A lone tryptophan is the only aromatic residue at this site on a SpoVT-AbrB domain-containing protein from Thermoprotei. It sits in a strand, beside a loop that carries a methionine and several acidic side chains. The binder is a nanobody, numbered sequentially along its chain. All structures and binding effects here are model predictions, and experiments might show something different.

Target sequence: MTRRVEKRLRIRRTSVVPPGQVRLNPKTIKYLKLDDKVEIVIAGKKRLILKVLSMDDIPENEVWGNEKEMREYGIADYTIATCRAPLKSHEVTKREA

Starting nanobody: QVQLQESGGGLVQAGGSLRLSCAVSGIAVSSVSMYWYRQAPGKQRELVAIIQKNGTPLYADSAKGRFTISRDNTKNTVYLQMDNLKPEDTAVYYCNARRGSSSYWGQGTQVTVSS

The two are predicted to dock like this:
């Protein structure tokens, strides 16, 4: 069984990032071996699969997400989440609960 | 030594315009992403606009369509043109640069929008 590379990142909420996507440092994208999407695992219940785009100079330990979208999921600013490449699947992944 | 100095704030009536400047020394504004933040009394500091290394801007929802971030690499200065100002835009505005693990801030410039 091949384990996915994972990293714990601090979520920053901002309206400069549109809903449905997150921004990451290019080095973090490379480390996690991301293509166009990232899986974000929030402790307690939820997995999110969001489009990923790079942004230079974002701290390597942060992931920037949309303010309203994160609030709707009950994700506070500075929340720590596990981030990893999604398993091979379509754009919308059926979540396991 | 990296230094940032904001200017151009002031008192303006709703619907008016202001242009903020951030004079930068010690780092080229074209070599990093440059940021504008603001902080209103009793609120958290919020990101308003970014001009990325490649010159591409990003805007918060509150700024889209009204604010324009730009830079002048010859003067090593970043600008925030603010049009159609609203009382909700009242805040101290801060310029920010990041290089590696370091973050550099100006002292801020007050913008006050009266109704």
């Amino acid at each position: 069984m091949t384990r996915r590379v994972e990293k714990r990142l601090r979520i920053r909420r901002t309206s400069v990032v549109p809903p449905g996507q997150v921004r990451l440092n290019p080095k973090t994208i490379k480390y996690l071996k991301l293509d166009d999407k990232v899986e974000i695992v929030i402790a307690g219940k939820k997995r999110l699969i969001l489009k990923v785009l790079s942004m230079d100079d974002i701290p390597e330990n942060e992931v920037w997400g949309n303010e309203k979208e994160m609030r709707e999921y009950g994700i506070a600013d500075y929340t720590i989440a596990t981030c990893r490449a999604p398993l091979k699947s379509h754009e919308v992944t059926k979540r396991e609960a | 030594q990296v230094q940032l100095q904001e200017s151009g704030g002031g008192l303006v009536q709703a619907g008016g315009s202001l242009r903020l400047s951030c004079a930068v020394s010690g780092i080229a504004v074209s070599s990093v992403s440059m940021y504008w933040y603001r902080q209103a009394p009793g609120k958290q500091r919020e990101l308003v606009a970014i001009i990325q290394k490649n010159g591409t801007p990003l805007y918060a929802d509150s700024a889209k369509g009204r604010f324009t971030i730009s830079r002048d690499n010859t003067k090593n200065t970043v600008y925030l043109q603010m049009d159609n100002l609203k009382p909700e835009d009242t805040a101290v505005y801060y310029c920010n640069a990041r290089r590696g693990s370091s973050s550099y801030w100006g002292q801020g410039t007050q913008v006050t929008v009266s109704s």

At the start, the binder's Y35 in CDR1 rests on target W64, and its framework L47 lies against target V16 and W64. In CDR2, I50 and L58 cover target M55, while K53 leans on target D56. The backbones of binder S33 and D61 hydrogen bond to target D57 and S15, respectively. Every change is made in the binder.

Step 1 changes Y to L at position 35 and K to R at position 53, and predicted binding is improved. L35 only grazes target W64, but R53 keeps the contact with target D56 and adds a salt bridge to D57. Arginine's broad charged tip plausibly suits this acidic loop, although neither change is tested alone. This variant becomes the current lead.

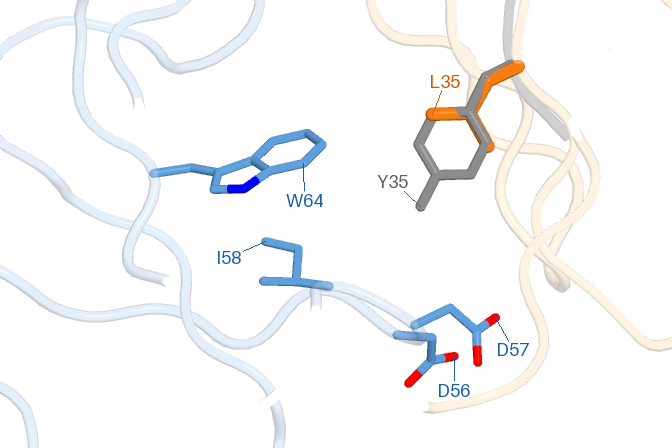
Y to L at position 35 near target D56, D57, I58 and W64, with the old side chain gray, the new one orange and the target's residues blue. In every panel, a dashed line is a polar contact in that particular model; the description keeps to bonds found in a majority of the models.

Step 2 makes L to Y at position 35 and I to L at position 50, leaving predicted binding essentially unchanged. Y35 regains target W64, and L50 settles against target M55, which I50 only brushes in the current lead. The closer packing brings no evident benefit, and neither change is kept.

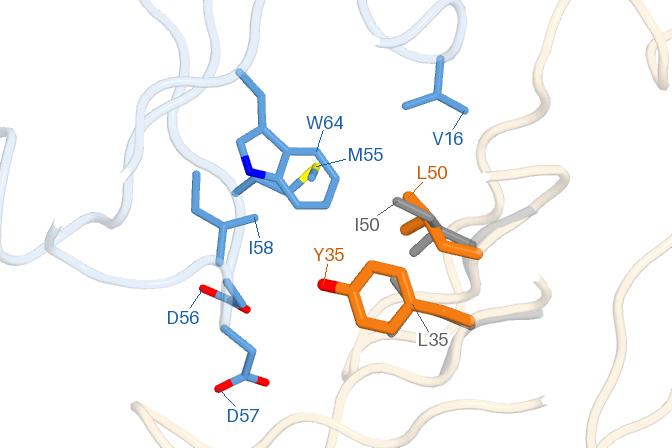
I to L at position 50 and L to Y at position 35, with target V16, M55 and W64.

Step 3 combines L to G at position 58, Y to V at position 59 and S to D at position 101. Predicted affinity is lower. Glycine gives up the packing on target M55, though binder Q52 now touches that residue, and V59 stays peripheral. In CDR3, D101 hydrogen bonds to the backbone of target E60, but brings an acid to an acidic loop. Lost nonpolar contact or charge repulsion could be responsible.

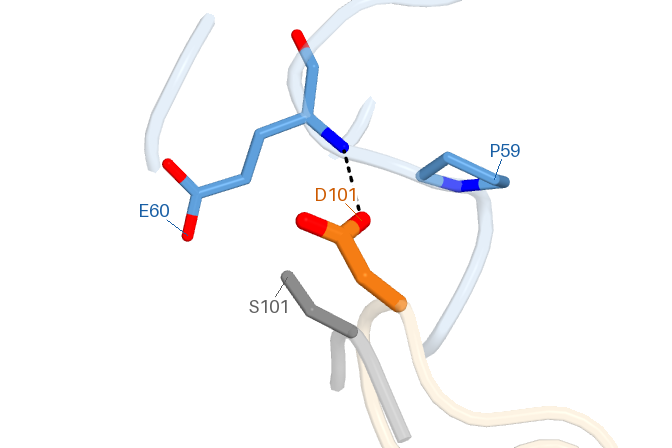
S to D at position 101, beside target P59 and E60.

In step 4, S to H at position 33, Q to I at position 52 and R to K at position 53 are predicted to destabilize the complex greatly. The variant cannot be placed reliably, so its contacts are unknown. In the current lead, S33 hydrogen bonds to target D56 and D57, a close fit that a bulky ring may not tolerate.

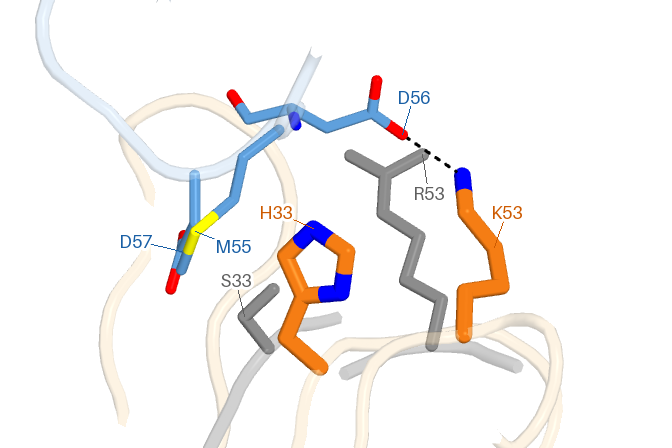
S to H at position 33 and R to K at position 53, near target M55, D56 and D57.

Step 5, with R to S at position 53, R to K at position 98 and G to L at position 100, is expected to be a much weaker binder. No dependable pose emerges. Serine cannot replace the salt bridge to target D57, and the other changes may disturb CDR3, where R98 touches target P59 and the G100 backbone bonds to D57.

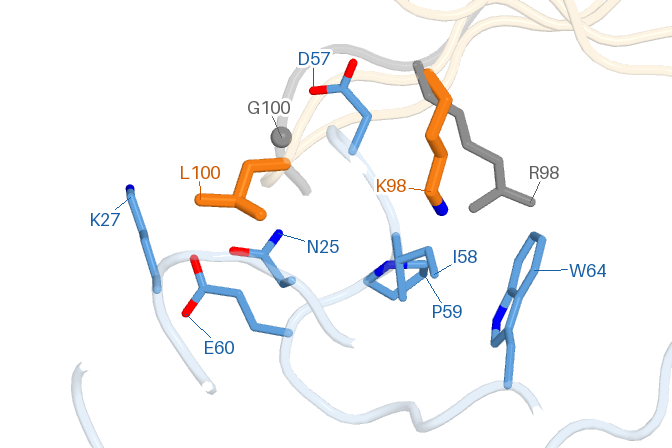
G to L at position 100 and R to K at position 98, overlaid on the earlier pose near target D57, I58 and P59.

Step 6 makes V to L at position 32, L to Y at position 35 and S to R at position 101. Predicted affinity increases. Y35 lies against target W64 again and R101 just reaches target E60, while L32 makes no lasting contact and binder S33 loses its backbone bond to target D57. Restoring tyrosine brings no net gain in step 2, so the added positive charge may matter here. All three changes pass into the current lead.

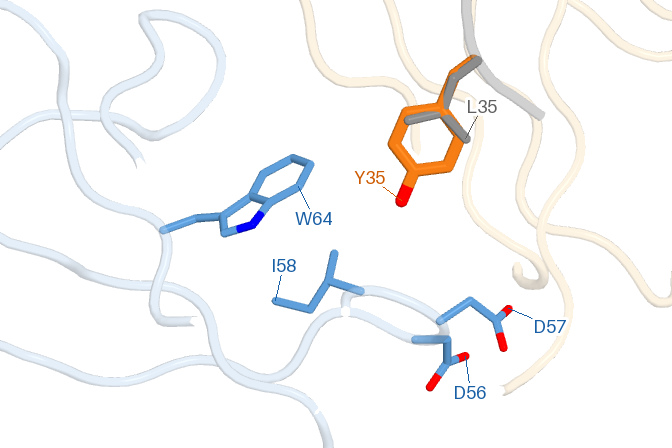
L to Y at position 35, with target D56, D57, I58 and W64.

With N to D at position 54, P to T at position 57 and Y to F at position 59, step 7 is expected to be a stronger binder. Neither D54 nor T57 holds a target contact, and F59 only skims target S15 and V16. Elsewhere, binder Y35 and Q52 gain hydrogen bonds to the backbone of target D56, and Y35 also meets target I58, while binder S33 loses its packing on target D57. The effect looks indirect, perhaps through a resettling of CDR2. This is now the current lead.

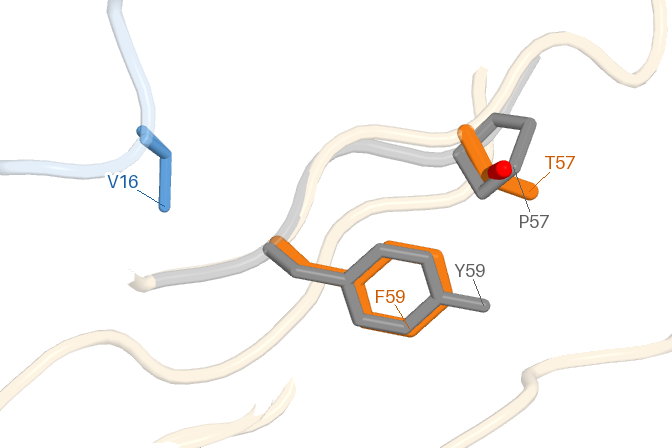
Y to F at position 59 and P to T at position 57, with target V16.

Step 8 changes Y to V at position 35 and G to H at position 100, and predicted binding is sharply reduced. Valine has neither the hydroxyl that bonds to target D56 nor the ring that spans target I58 and W64. H100 loses the backbone bond to target D57, possibly because the turn needs glycine's flexibility.

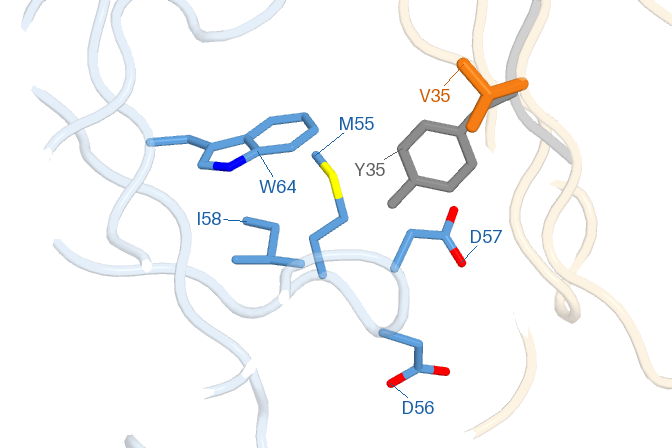
Y to V at position 35, near target D56, D57, I58 and W64.

Step 9 tries R to K at position 53, L to E at position 58 and R to T at position 101. Predicted affinity is far lower, and the binding position is uncertain. In the current lead, R53 forms salt bridges with target D56 and D57, R101 pairs with target E60, and L58 covers target M55. Removing a positive charge and putting an acid beside methionine probably both hurt.

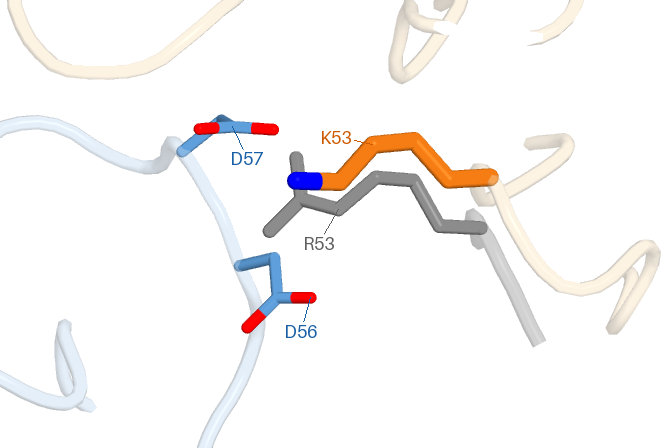
R to K at position 53, beside target D56 and D57.

For step 10, R to N at position 53 and R to H at position 98, predicted affinity decreases steeply. There is no trustworthy pose to inspect. Both arginines lie against the target's D56–D57 pair in the current lead, and shorter, largely neutral replacements would complement it poorly.

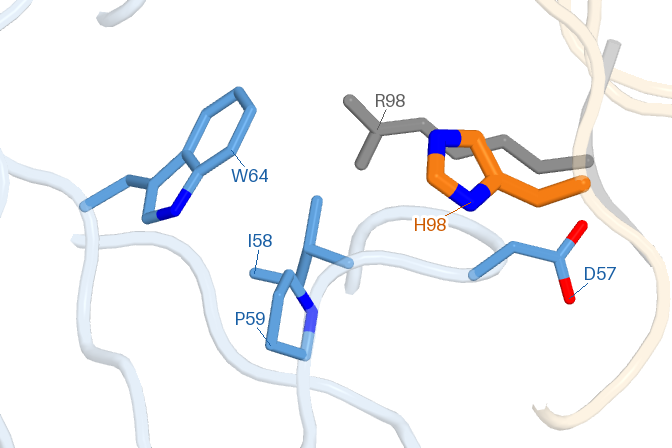
R to H at position 98, overlaid on the earlier pose near target D57, I58, P59 and W64.

Step 11 brings S to R at position 33, Y to T at position 35 and R to T at position 98. Predicted binding is greatly reduced. R33 trades a hydrogen bond to target D57 for one to the D56 backbone, T35 has no lasting contact, and T98 hardly reaches D57. Binder L58 also slides from target M55 to R23, suggesting a shifted interface.

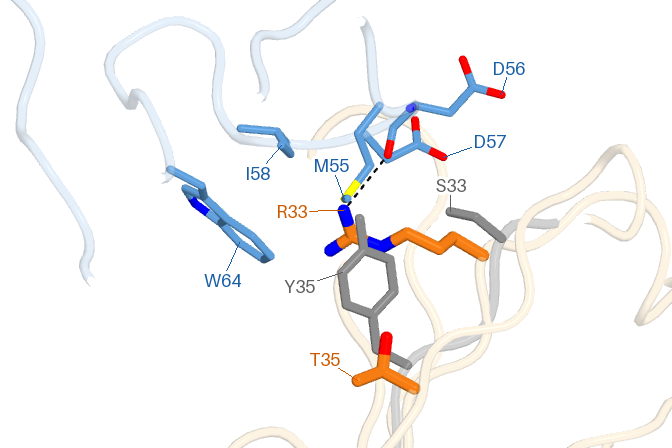
S to R at position 33 and Y to T at position 35, with target D56, D57 and W64.

In step 12, Y to L at position 35, Q to V at position 52 and L to T at position 58 are predicted to destabilize the complex severely. The pose is unresolved. Neither L35 nor V52 has a side chain able to hydrogen bond to the backbone of target D56, and threonine offers target M55 less nonpolar surface.

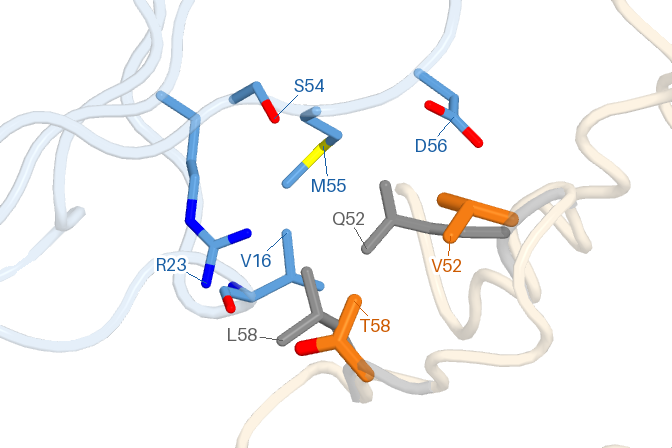
L to T at position 58 and Q to V at position 52, overlaid on the earlier pose near target R23, M55 and D56.

Step 13 makes S to L at position 31, R to K at position 53 and F to Y at position 59, giving much lower predicted affinity. L31 stays off the target and Y59 remains marginal. K53 keeps the salt bridge to target D57 but loses the salt bridge and backbone bond to D56. Binder Y35 also lets go of target D56 and I58, so charge alone seems insufficient at position 53.

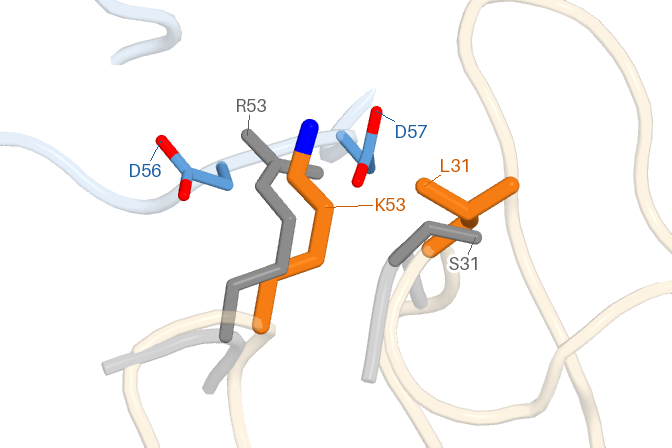
R to K at position 53 and S to L at position 31, with target D56 and D57.

Step 14 pairs S to G at position 33 and Y to F at position 35 with F to E at position 59. It is expected to be a weaker binder. G33 bonds to target D57 through its backbone, and E59 stays at the edge. F35 keeps target W64 but loses D56 and I58, which suggests that the tyrosine hydroxyl helps seat the ring.

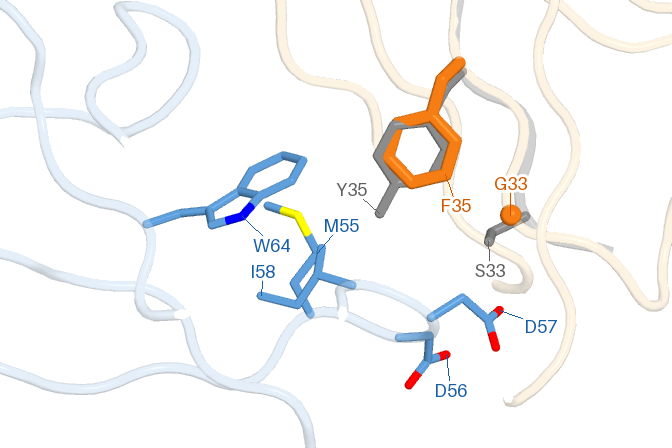
Y to F at position 35 and S to G at position 33, near target D56, D57, I58 and W64.

With S to Y at position 33, Y to W at position 35 and R to Y at position 98, step 15 shows a large decrease in predicted affinity. No convincing placement is found. Larger rings may crowd the target's acidic loop, and a positive charge beside target D57 is gone.

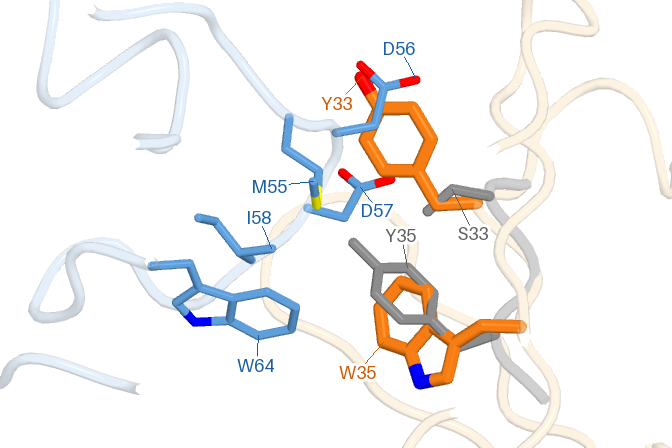
Y to W at position 35 and S to Y at position 33, overlaid on the earlier pose near target D56, D57 and W64.

Step 16 changes Y to F at position 35 and Q to K at position 52, and predicted binding is strongly reduced. Both positions lose their hydrogen bonds to the backbone of target D56, and K52 lands near the positively charged target R23. Binder R53 and G100 lose backbone bonds too. Repulsion at position 52 may help explain a larger drop than in step 14, which also carries F35.

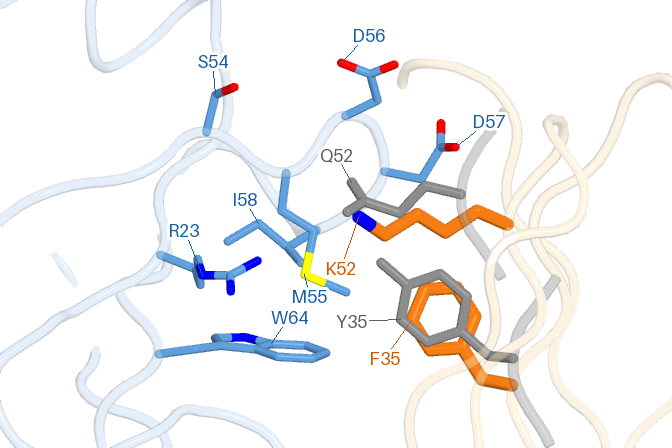
Y to F at position 35 and Q to K at position 52, with target R23, D56 and W64.

Step 17, with F to W at position 59, R to Y at position 98 and G to P at position 100, is expected to be a far weaker binder. Its contacts cannot be assigned with confidence. Proline restricts the backbone and lacks an amide hydrogen, so it could disrupt the CDR3 bond to target D57 just as the nearby arginine is removed.

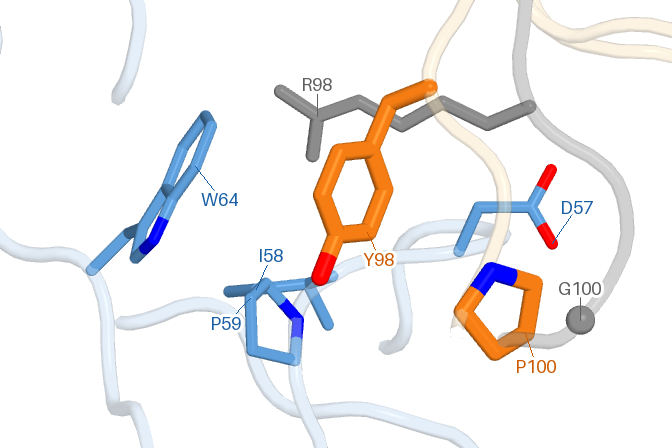
R to Y at position 98 and G to P at position 100, overlaid on the earlier pose near target D57, I58 and P59.

Step 18 makes Y to L at position 35, F to Y at position 59 and R to K at position 98. Predicted affinity is much lower. K98 still rests on target D57 and Y59 remains peripheral, but L35 is out of contact, and binder Q52 and R53 lose hydrogen bonds to target D56. Leucine is accommodated in step 1, so its cost here may reflect the polar network that has since formed around Y35.

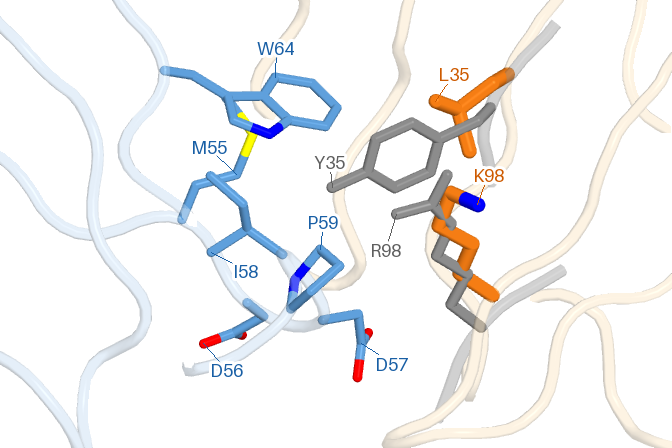
Y to L at position 35 and R to K at position 98, near target D56, D57, I58 and W64.

In step 19, Y to G at position 35, I to L at position 50 and R to K at position 99 are predicted to destabilize the complex markedly. No reliable pose results. The changes beside target M55 and D57 are conservative, so removing the whole side chain that meets target D56, I58 and W64 is the likeliest cause.

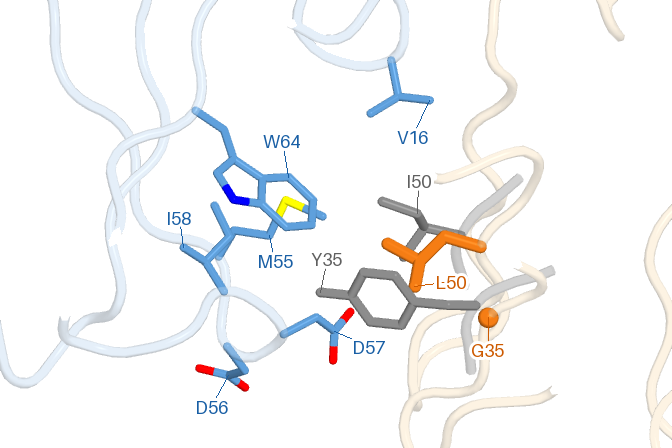
Y to G at position 35 and I to L at position 50, with target M55, D56, I58 and W64.

The best design overall comes from step 7. It differs from the start by L32, R53, D54, T57, F59 and R101, with Y35 restored. Its predicted binding is greatly improved over the start, though the modelled interface is only moderately certain.

Final nanobody: QVQLQESGGGLVQAGGSLRLSCAVSGIAVSSLSMYWYRQAPGKQRELVAIIQRDGTTLFADSAKGRFTISRDNTKNTVYLQMDNLKPEDTAVYYCNARRGRSSYWGQGTQVTVSS

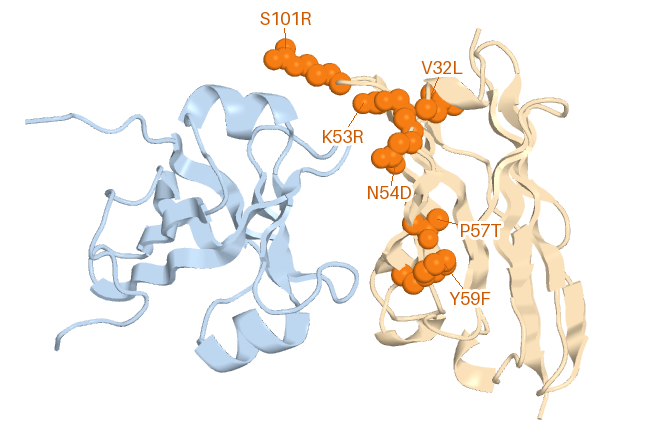
The whole final complex, with the target pale blue, the binder pale orange and side chains that differ from the start as orange spheres.

The predictions favor a binder that meets the target's acidic loop with well-placed arginines: R53 for D56 and D57, R98 alongside D57, and R101 for E60. They favor tyrosine at position 35, with its ring on target I58 and W64 and its hydroxyl available to the D56 backbone. Neutral Q52 bonds to that same backbone, while small S33 and G100 bond to target D57. Nonpolar L47, I50 and L58 cover target V16, W64 and M55, and framework D61 holds target S15.

The predictions disfavor bulky residues at binder positions 33 and 100, replacing Y35 once its hydrogen bond has formed, and small or polar residues at 58. They also argue against lysine at 52, near target R23, and against substituting R53, even with lysine. Because the changes always come in groups, these preferences are inferences from recurring patterns.